The target is a histidine phosphatase family protein, and the sequence used here may be a single domain of it.

Target sequence: MIVWRVGHGSALDSGFPSGPYTCTGMPEASVSRLWGMASDHSNLTHPSPYADPALRSIAAHERCGFDSREALNNWFDGWAEALDEADFEVWSYTVPDWAARVGAHGQVVFSSHEAVELSRHKFTLEQAALFA

The binder is a 113-residue nanobody (VHH), numbered sequentially along its chain rather than by an antibody scheme.

Starting design: QVQLVESGGGLVQPGRSLRLSCAASGYTISNAWTAWYRQAPGKQRELVASIMTETLIKYADSVKGRFTISRDNGKNTVYLQMNSLKPEDTAVYYCNVNLLEYWGQGTQVTVSS

Structure prediction before any mutation:
């Protein structure tokens, strides 16, 4: 299956592109904006994958993503500029079906060990294309 | 391999205090979203307190003034100091890092006479 995820352009988390909820090594202006995003995403309008019976018990080598670009865009709606300024990009991966679980609202939990990079795109360019 | 281990839960009387700890290994938690959540039986998991930096901290309204989140980066550990405990604070408390991805197994807090 194809999995879509926001990942840093160069920073790694255990050998895999870092997710957008860590700010290690980022400028202070970016830390404050990404804190605002994380705080917004900690509410019920952004349901945790841990609350989904299909996704929960997430292992240390597993990562969260989405089964479509639209689901990713909906999750990060309003935050593309903040993510772009912090050097985050939209990544896609090919993941074997046995190494991924699909939950509600297009959320996916997948093995980072089995993920093969398919593409990556700048947030600003990709978002403009979607709204054009 | 990332592990989060919560400790410090237990049975206490109303008005007493507990301090929860979450020790992280395999991941440096400084400047990452780090939070305590809780879940009571039959209820949804709720955010209790979150920290990203020493100045970027948030609390649920129900715990403001009673609970304090803190982090010791040298020990790679996050804490929840819980004062003036009430029966409605009874829940399993979970440590979370990176919002979605790293979760502890939980520690039970029971506030009962």
């Amino acid at each position: 299956m194809i999995v879509w995820r926001v990942g840093h352009g160069s920073a790694l988390d255990s050998g895999f592109p870092s997710g957008p909820y860590t700010c290690t090594g980022m400028p202070e202006a970016s830390v404050s904006r990404l804190w605002g995003m994380a705080s917004d995403h900690s509410n019920l309008t952004h349901p945790s994958p841990y609350a989904d019976p299909a996704l929960r018990s997430i292992a240390a080598h597993e990562r969260c993503g989405f089964d479509s670009r639209e689901a990713l865009n909906n999750w990060f709606d309003g935050w593309a500029e903040a993510l772009d300024e912090a050097d985050f990009e939209v990544w896609s991966y090919t993941v074997p079906d046995w190494a991924a679980r699909v939950g509600a609202h297009g959320q996916v939990v997948f093995s980072s060990h089995e993920a093969v990079e398919l593409s990556r795109h700048k947030f600003t360019l990709e978002q403009a294309a979607l709204f054009a | 391999q990332v592990q989060l281990v919560e400790s410090g839960g237990g049975l206490v009387q109303p008005g007493r205090s507990l301090r929860l700890s979450c020790a992280a290994s395999g991941y440096t938690i400084s400047n990452a979203w780090t939070a305590w959540y809780r879940q009571a039986p039959g209820k949804q998991r709720e955010l209790v307190a979150s920290i990203m930096t020493e100045t970027l901290i948030k609390y649920a309204d129900s715990v403001k003034g009673r609970f304090t989140i803190s982090r010791d980066n040298g020990k790679n550990t996050v804490y929840l100091q819980m004062n003036s405990l009430k029966p409605e604070d009874t829940a399993v408390y979970y440590c979370n890092v990176n919002l979605l991805e790293y979760w502890g197994q939980g520690t039970q807090v029971t506030v009962s006479s």

The site spans a target loop from Tyr21 to Thr24, a helical stretch from Glu28 to Ser42, and a patch that includes Arg5, Asp13, Pro49, Arg63 and Cys64. At the start, the binder's CDR1 runs along the loop, CDR2 lies against target Trp35, and CDR3 reaches from target Tyr21 to the patch.

All structures and binding effects here are computed, not measured. Each mutant is made from the incumbent, the best design up to that point, and compared with it.

## Ser30 to Thr

Changing Ser30 to Thr in CDR1 leaves the modelled interface about the same. Both residues hydrogen-bond to target Thr24 through the backbone, so the added methyl group probably has little to do. The starting design remains the incumbent.

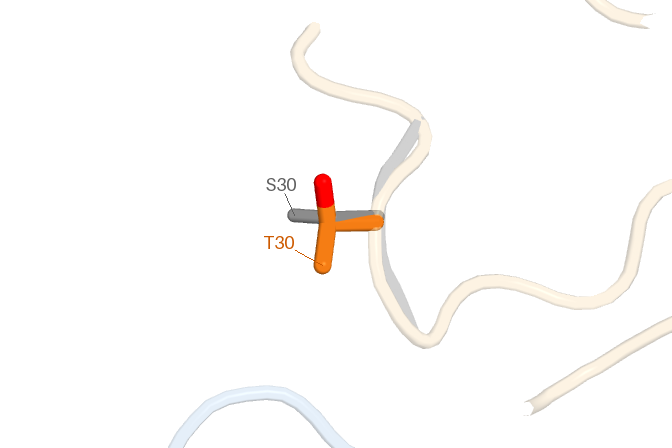
Binder Ser30 to Thr, with the old side chain gray and the new one orange; target residues are blue in these close-ups, though none is near enough to be drawn here. Here and below, any dashes link polar atoms that lie close in one sampled model; the text goes by what most predictions agree on, which may be fewer bonds.

## Leu99 to Ile

With CDR3 Leu99 changed to Ile, predicted binding is weaker. Leucine rests against target Tyr21, His41 and Ser42, whereas isoleucine keeps Tyr21 and trades the others for Ala38. Binder Glu101 also loses its packing against target Cys64. The side chains are equal in size, which points to shape: isoleucine branches nearer the backbone and may fit less well. Leu99 stays.

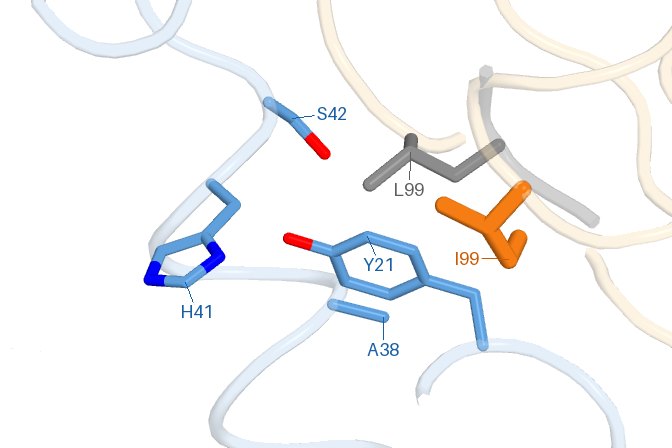
Binder Leu99 to Ile, with target Tyr21, Ala38, His41 and Ser42.

## Leu56 to Phe

The CDR2 mutation Leu56 to Phe gives a predicted loss. Leucine meets only target Trp35, while the ring also reaches Val31 and Ser32. The wider contact does not explain the result, though a rigid, nonpolar ring may be a poor match for this part of the helix. The mutation is dropped.

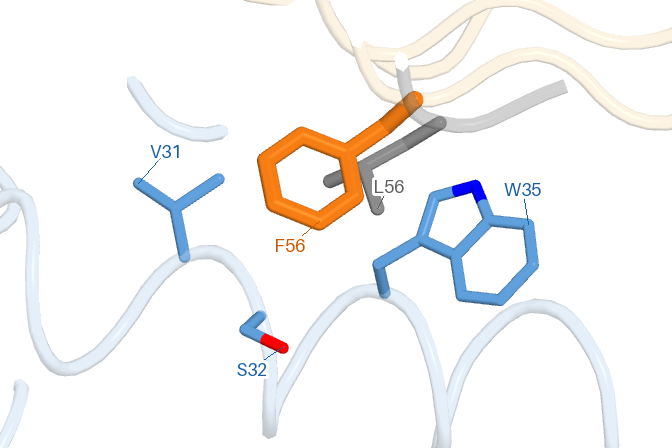
Binder Leu56 to Phe, with target Val31, Ser32 and Trp35.

## Trp33 to Tyr

Changing Trp33 to Tyr in CDR1 improves the modelled interface. Tyrosine keeps the backbone-to-backbone hydrogen bond with target Tyr21 and still nestles among Tyr21, Trp35 and Ala38, giving up only Ser42. Elsewhere, binder Tyr102 gains packing against target Asp13. A plausible reading is that the smaller ring fits this space more easily than the indole. This mutant becomes the incumbent.

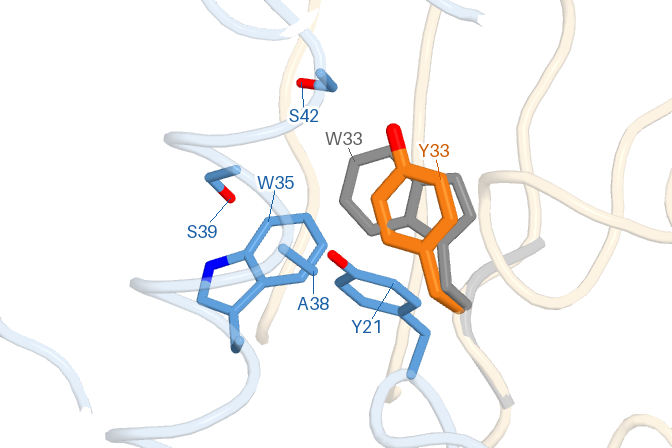
Binder Trp33 to Tyr, with target Tyr21, Trp35, Ala38, Ser39 and Ser42.

## Leu99 to Ile, with Tyr33

On the Tyr33 background, Leu99 to Ile makes predicted binding much weaker. Isoleucine touches target Tyr21, Ala38 and Ser42 but again misses His41. Binder Tyr33 gains a hydrogen bond to target Ser42 and binder Asn98 settles against target Tyr21, while binder Tyr102 loses its packing on target Asp13. The missing His41 contact is common to both isoleucine mutants, suggesting that leucine's reach matters. The incumbent is unchanged.

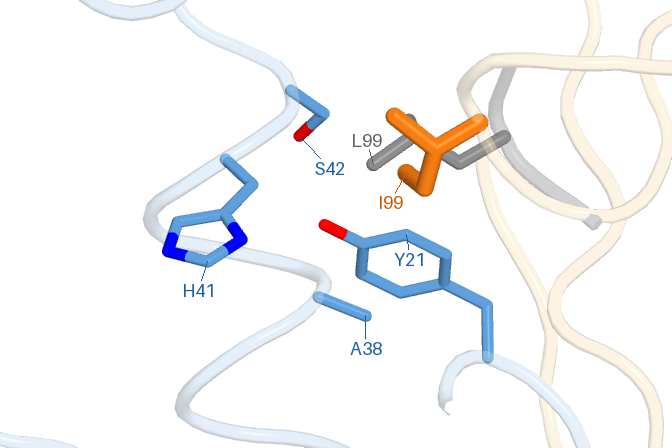
Binder Leu99 to Ile, shown beside target Tyr21, Ala38, His41 and Ser42.

## Leu56 to Lys

When CDR2 Leu56 becomes Lys, the modelled interaction gets stronger. Where leucine touched only target Trp35, lysine lies along Val31, Ser32 and Trp35, forms a salt bridge with Glu28 and hydrogen-bonds to Ser32. Binder Leu99 also picks up target Ala38.

Phenylalanine covered the same helix residues, albeit on the Trp33 background, so the charged tip is the likely advantage. Lysine offers a flexible hydrocarbon stem to the nonpolar surface and an amine to the acid beyond it. The new incumbent carries Tyr33 and Lys56.

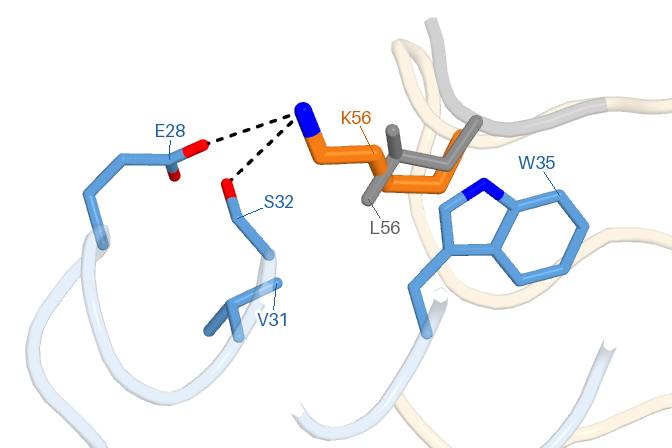
Binder Leu56 to Lys, with target Glu28, Val31, Ser32 and Trp35.

## Tyr33 to Phe

Predicted binding is essentially unchanged by Tyr33 to Phe in CDR1. Phenylalanine preserves the backbone bond to target Tyr21 and the contacts with Tyr21, Trp35 and Ala38, and it adds Ser42. The hydroxyl therefore looks dispensable, and touching Ser42 does not appear to have been tryptophan's drawback. Tyr33 is retained.

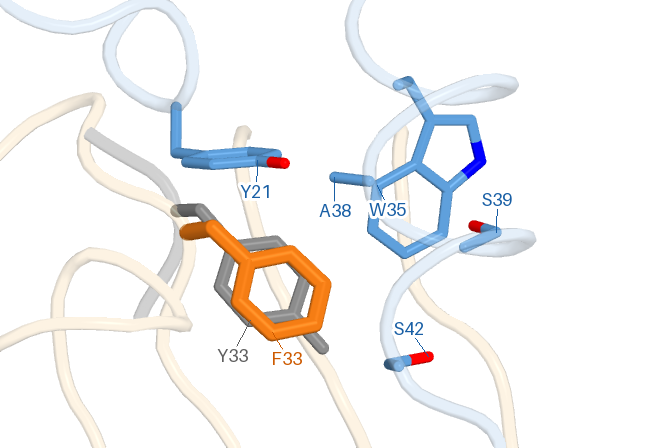
Binder Tyr33 to Phe, with target Tyr21, Trp35, Ala38, Ser39 and Ser42.

## Leu99 to Thr

Leu99 to Thr in CDR3 brings a large predicted loss. Of leucine's target partners, Tyr21, Ala38, His41 and Ser42, threonine keeps only Tyr21. A new contact between binder Met52 and target Leu34 does not compensate. Threonine branches early like isoleucine and is shorter and more polar, so it probably leaves the space unfilled. The mutant is set aside.

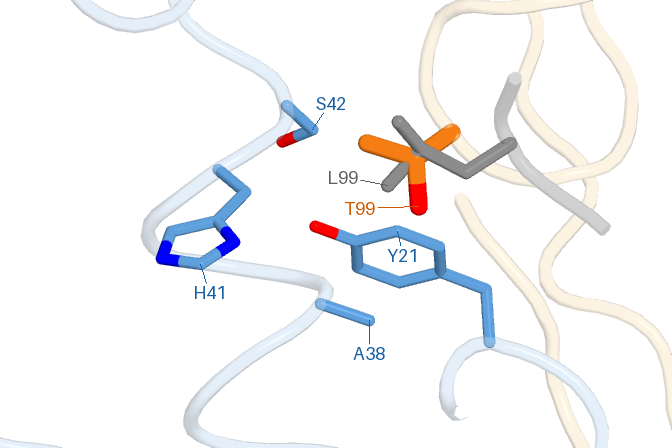
Binder Leu99 to Thr, with target Tyr21, Ala38, His41 and Ser42.

## Asn98 to Asp

The modelled interface deteriorates sharply when CDR3 Asn98 becomes Asp. Asparagine only grazes target Asp13, Tyr21 and Thr22, but aspartate puts a negative charge close to Asp13. With the shape nearly unchanged, repulsion is the likely cause, especially as binder Glu101 already sits near that same acid. Asn98 stays.

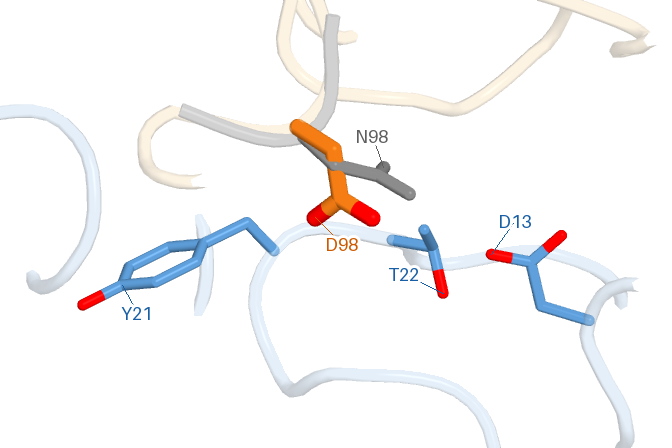
Binder Asn98 to Asp, with target Asp13, Tyr21 and Thr22.

## Leu100 to Phe

Replacing CDR3 Leu100 with Phe leaves predicted binding far weaker. Leucine sits among target Tyr21, Pro49, Cys64 and Trp75, and the ring exchanges Cys64 for Ser48. Binder Leu99 loses target Ala38, while binder Ser30 gains a backbone hydrogen bond to target Thr24. The pocket is largely nonpolar, but it may be too tight for a ring to enter without shifting the loop. The incumbent stands.

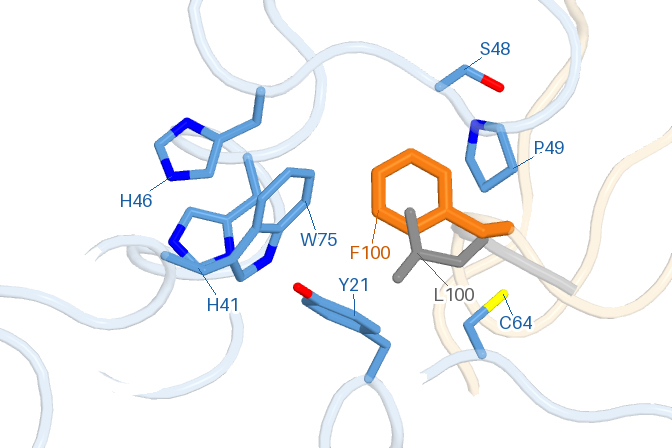
Binder Leu100 to Phe, with target residues including Tyr21, Ser48, Pro49, Cys64 and Trp75.

## Thr53 to Leu

With Thr53 to Leu in CDR2, the modelled interaction gets much weaker. Threonine just brushes target Cys23 and Val31, whereas leucine presses against Val31. Binder Lys56 loses its salt bridge to target Glu28, binder Asn31 its backbone bond to target Thr22, and binder Leu99 its contact with target Ala38. Binder Lys58 does gain a hydrogen bond to the backbone of target Ser39. The added bulk seems to displace the surrounding interface, and the mutation is discarded.

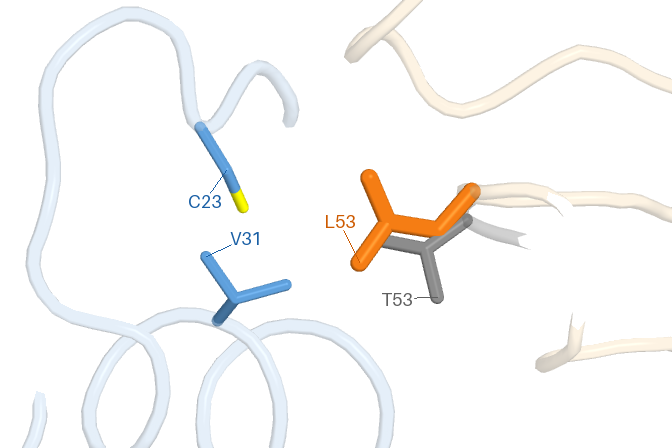
Binder Thr53 to Leu, with target Cys23 and Val31.

## Leu99 to Asp

Leu99 to Asp in CDR3 causes a severe predicted loss. The mutant cannot be placed reliably on the target, so its contacts cannot be read. Leucine was enclosed by target Tyr21, Ala38, His41 and Ser42, and burying a short, charged group there would presumably be costly. Leucine is kept.

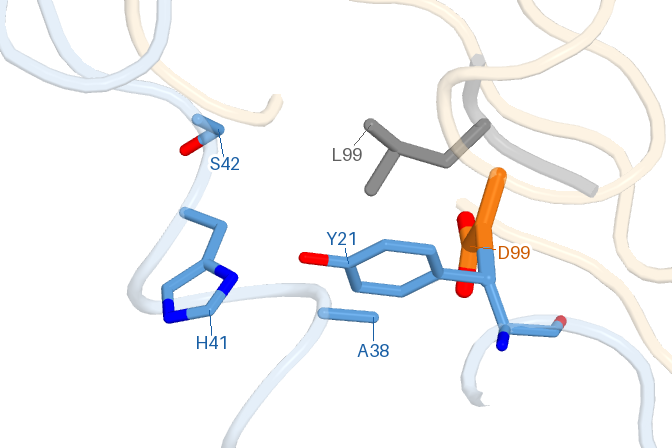
Binder Leu99 to Asp, with target Tyr21, Ala38, His41 and Ser42.

## Tyr33 to Gly

Changing CDR1 Tyr33 to Gly makes the modelled interface deteriorate drastically. No dependable binding arrangement emerges. Glycine removes the ring that lay among target Tyr21, Trp35 and Ala38, and its flexibility may also loosen the backbone that pairs with Tyr21. Together with the other variants, this suggests that the position needs a ring of moderate size. Tyr33 stays.

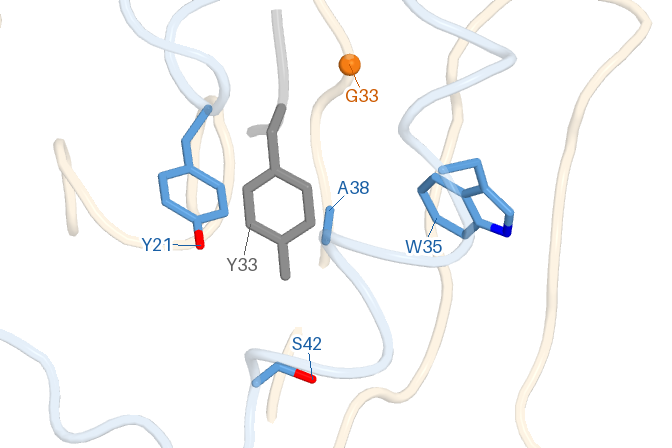
Binder Tyr33 to Gly, with target Tyr21, Trp35, Ala38 and Ser42.

## Ala32 to Asn

A large predicted loss follows Ala32 to Asn in CDR1. Alanine has only glancing contact with target Tyr21 and Thr22. Asparagine makes a hydrogen bond to target Thr24, but neighbouring binder Asn31 loses its backbone bond to target Thr22 and its packing against Thr24. The larger side chain probably disturbs the close pairing of the loops. It is not carried forward.

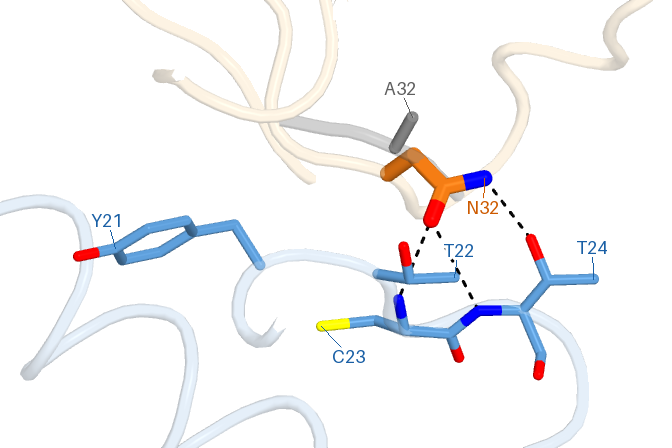
Binder Ala32 to Asn, with target Tyr21, Thr22, Cys23 and Thr24.

## Thr53 to His

Predicted binding is much weaker with CDR2 Thr53 changed to His. The ring leans on target Cys23 and Val31, which threonine only skims. Binder Met52 gains target Thr22, and binder Leu99 loses target Ala38. No loss of the Lys56 salt bridge appears this time, so that cannot explain both mutants at this position. Their shared feature is bulk, suggesting there is little room here. Thr53 remains.

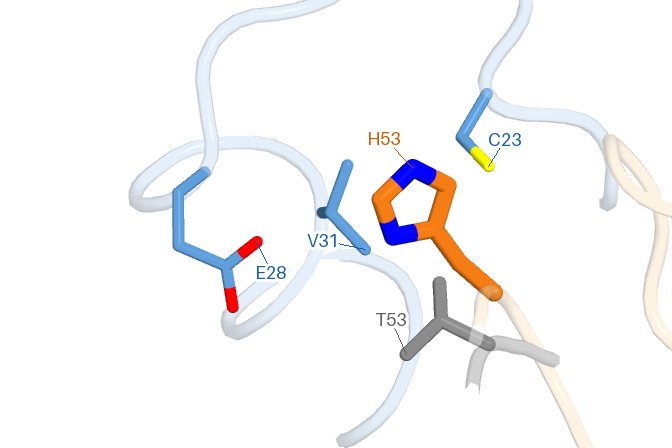
Binder Thr53 to His, with target Cys23, Glu28 and Val31.

## Gly26 to Ser

Gly26 to Ser in CDR1 makes no appreciable difference to the modelled interaction. Glycine is at the fringe of target Ser14, and serine makes no consistent contact at all. The position appears peripheral, and the incumbent keeps its glycine.

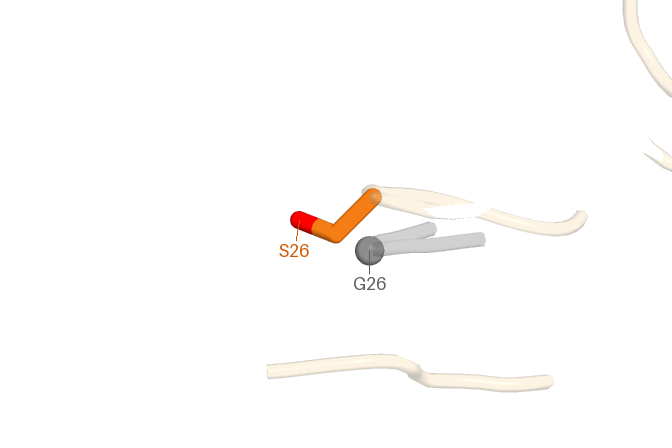
Binder Gly26 to Ser, with no target residue near enough to be drawn.

## Tyr102 to Val

The modelled interface deteriorates greatly with Tyr102 to Val in CDR3. Tyrosine both lies against target Asp13 and hydrogen-bonds to it, while valine has no lasting contact with the target. Binder Leu99 also loses target Ala38. Valine probably lacks the reach and the polar tip needed, though this mutant cannot separate the two. Tyr102 is retained.

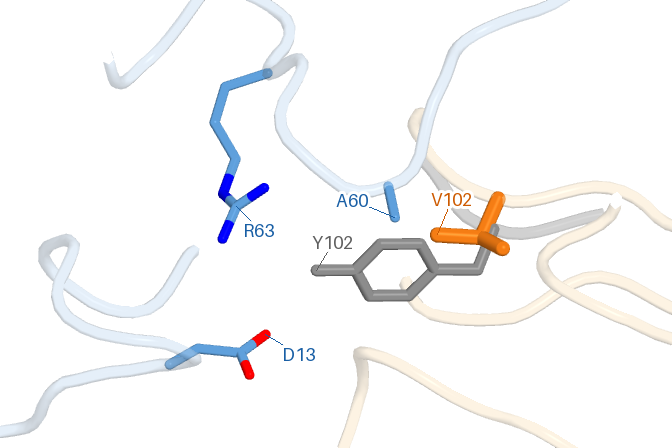
Binder Tyr102 to Val, with target Asp13, Ala60 and Arg63.

## Lys58 to Val

Changing CDR2 Lys58 to Val yields much weaker predicted binding. Both side chains touch target Trp35, and the contact that disappears is the backbone bond from binder Asn31 to target Thr22. The local contacts do not explain so large an effect, though lysine's long chain may cover the indole better. Lys58 stays.

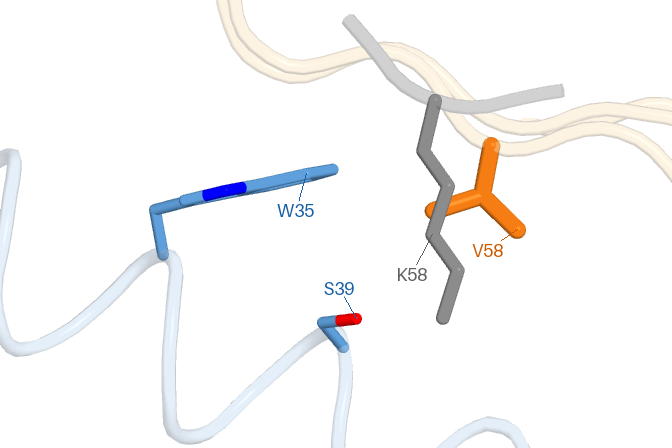
Binder Lys58 to Val, with target Trp35 and Ser39.

## The resulting design

The best design overall carries Trp33 to Tyr and Leu56 to Lys. Its predicted binding is far stronger than the starting design's, and its interface is modelled with confidence.

Final design: QVQLVESGGGLVQPGRSLRLSCAASGYTISNAYTAWYRQAPGKQRELVASIMTETKIKYADSVKGRFTISRDNGKNTVYLQMNSLKPEDTAVYYCNVNLLEYWGQGTQVTVSS

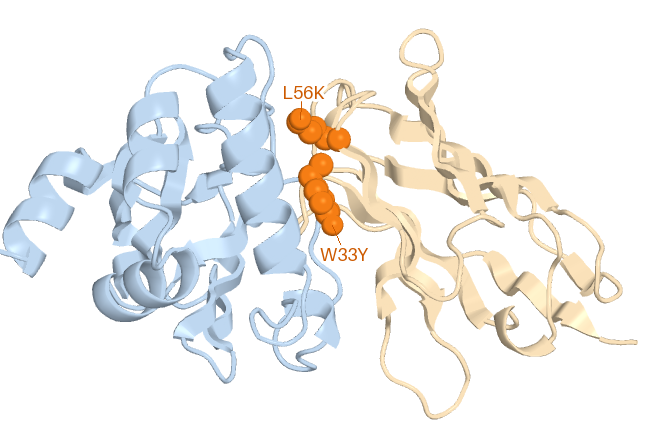
The whole final complex, with the target pale blue, the binder pale orange and the side chains that differ from the start as orange spheres.

## What this target wants

The predictions favor an interface built around target Tyr21 and Trp35. Binder position 33 does best with Tyr or Phe between them. Positions 99 and 100 prefer leucine over every alternative tried, the first reaching target His41 and the second sitting among target Tyr21, Pro49, Cys64 and Trp75.

Around that core, the models favor lysine at binder position 56, paired with target Glu28, lysine at 58 against target Trp35, and tyrosine at 102 bonded to target Asp13. Binder Glu101 forms a salt bridge with target Arg5, and binder Asn31 pairs with the target's Thr22 and Cys23, but neither was mutated, so their contributions are untested. Binder positions 26 and 30 tolerate the small changes tried.

The predictions argue against added bulk at binder positions 32, 53 and 100, early branching or an acid at 99, glycine at 33, phenylalanine at 56, valine at 58 or 102, and a negative charge at 98 beside target Asp13. Several weaker mutants gain contacts, so a new contact is best judged by whether its chemistry suits the target and whether the neighbouring interactions survive.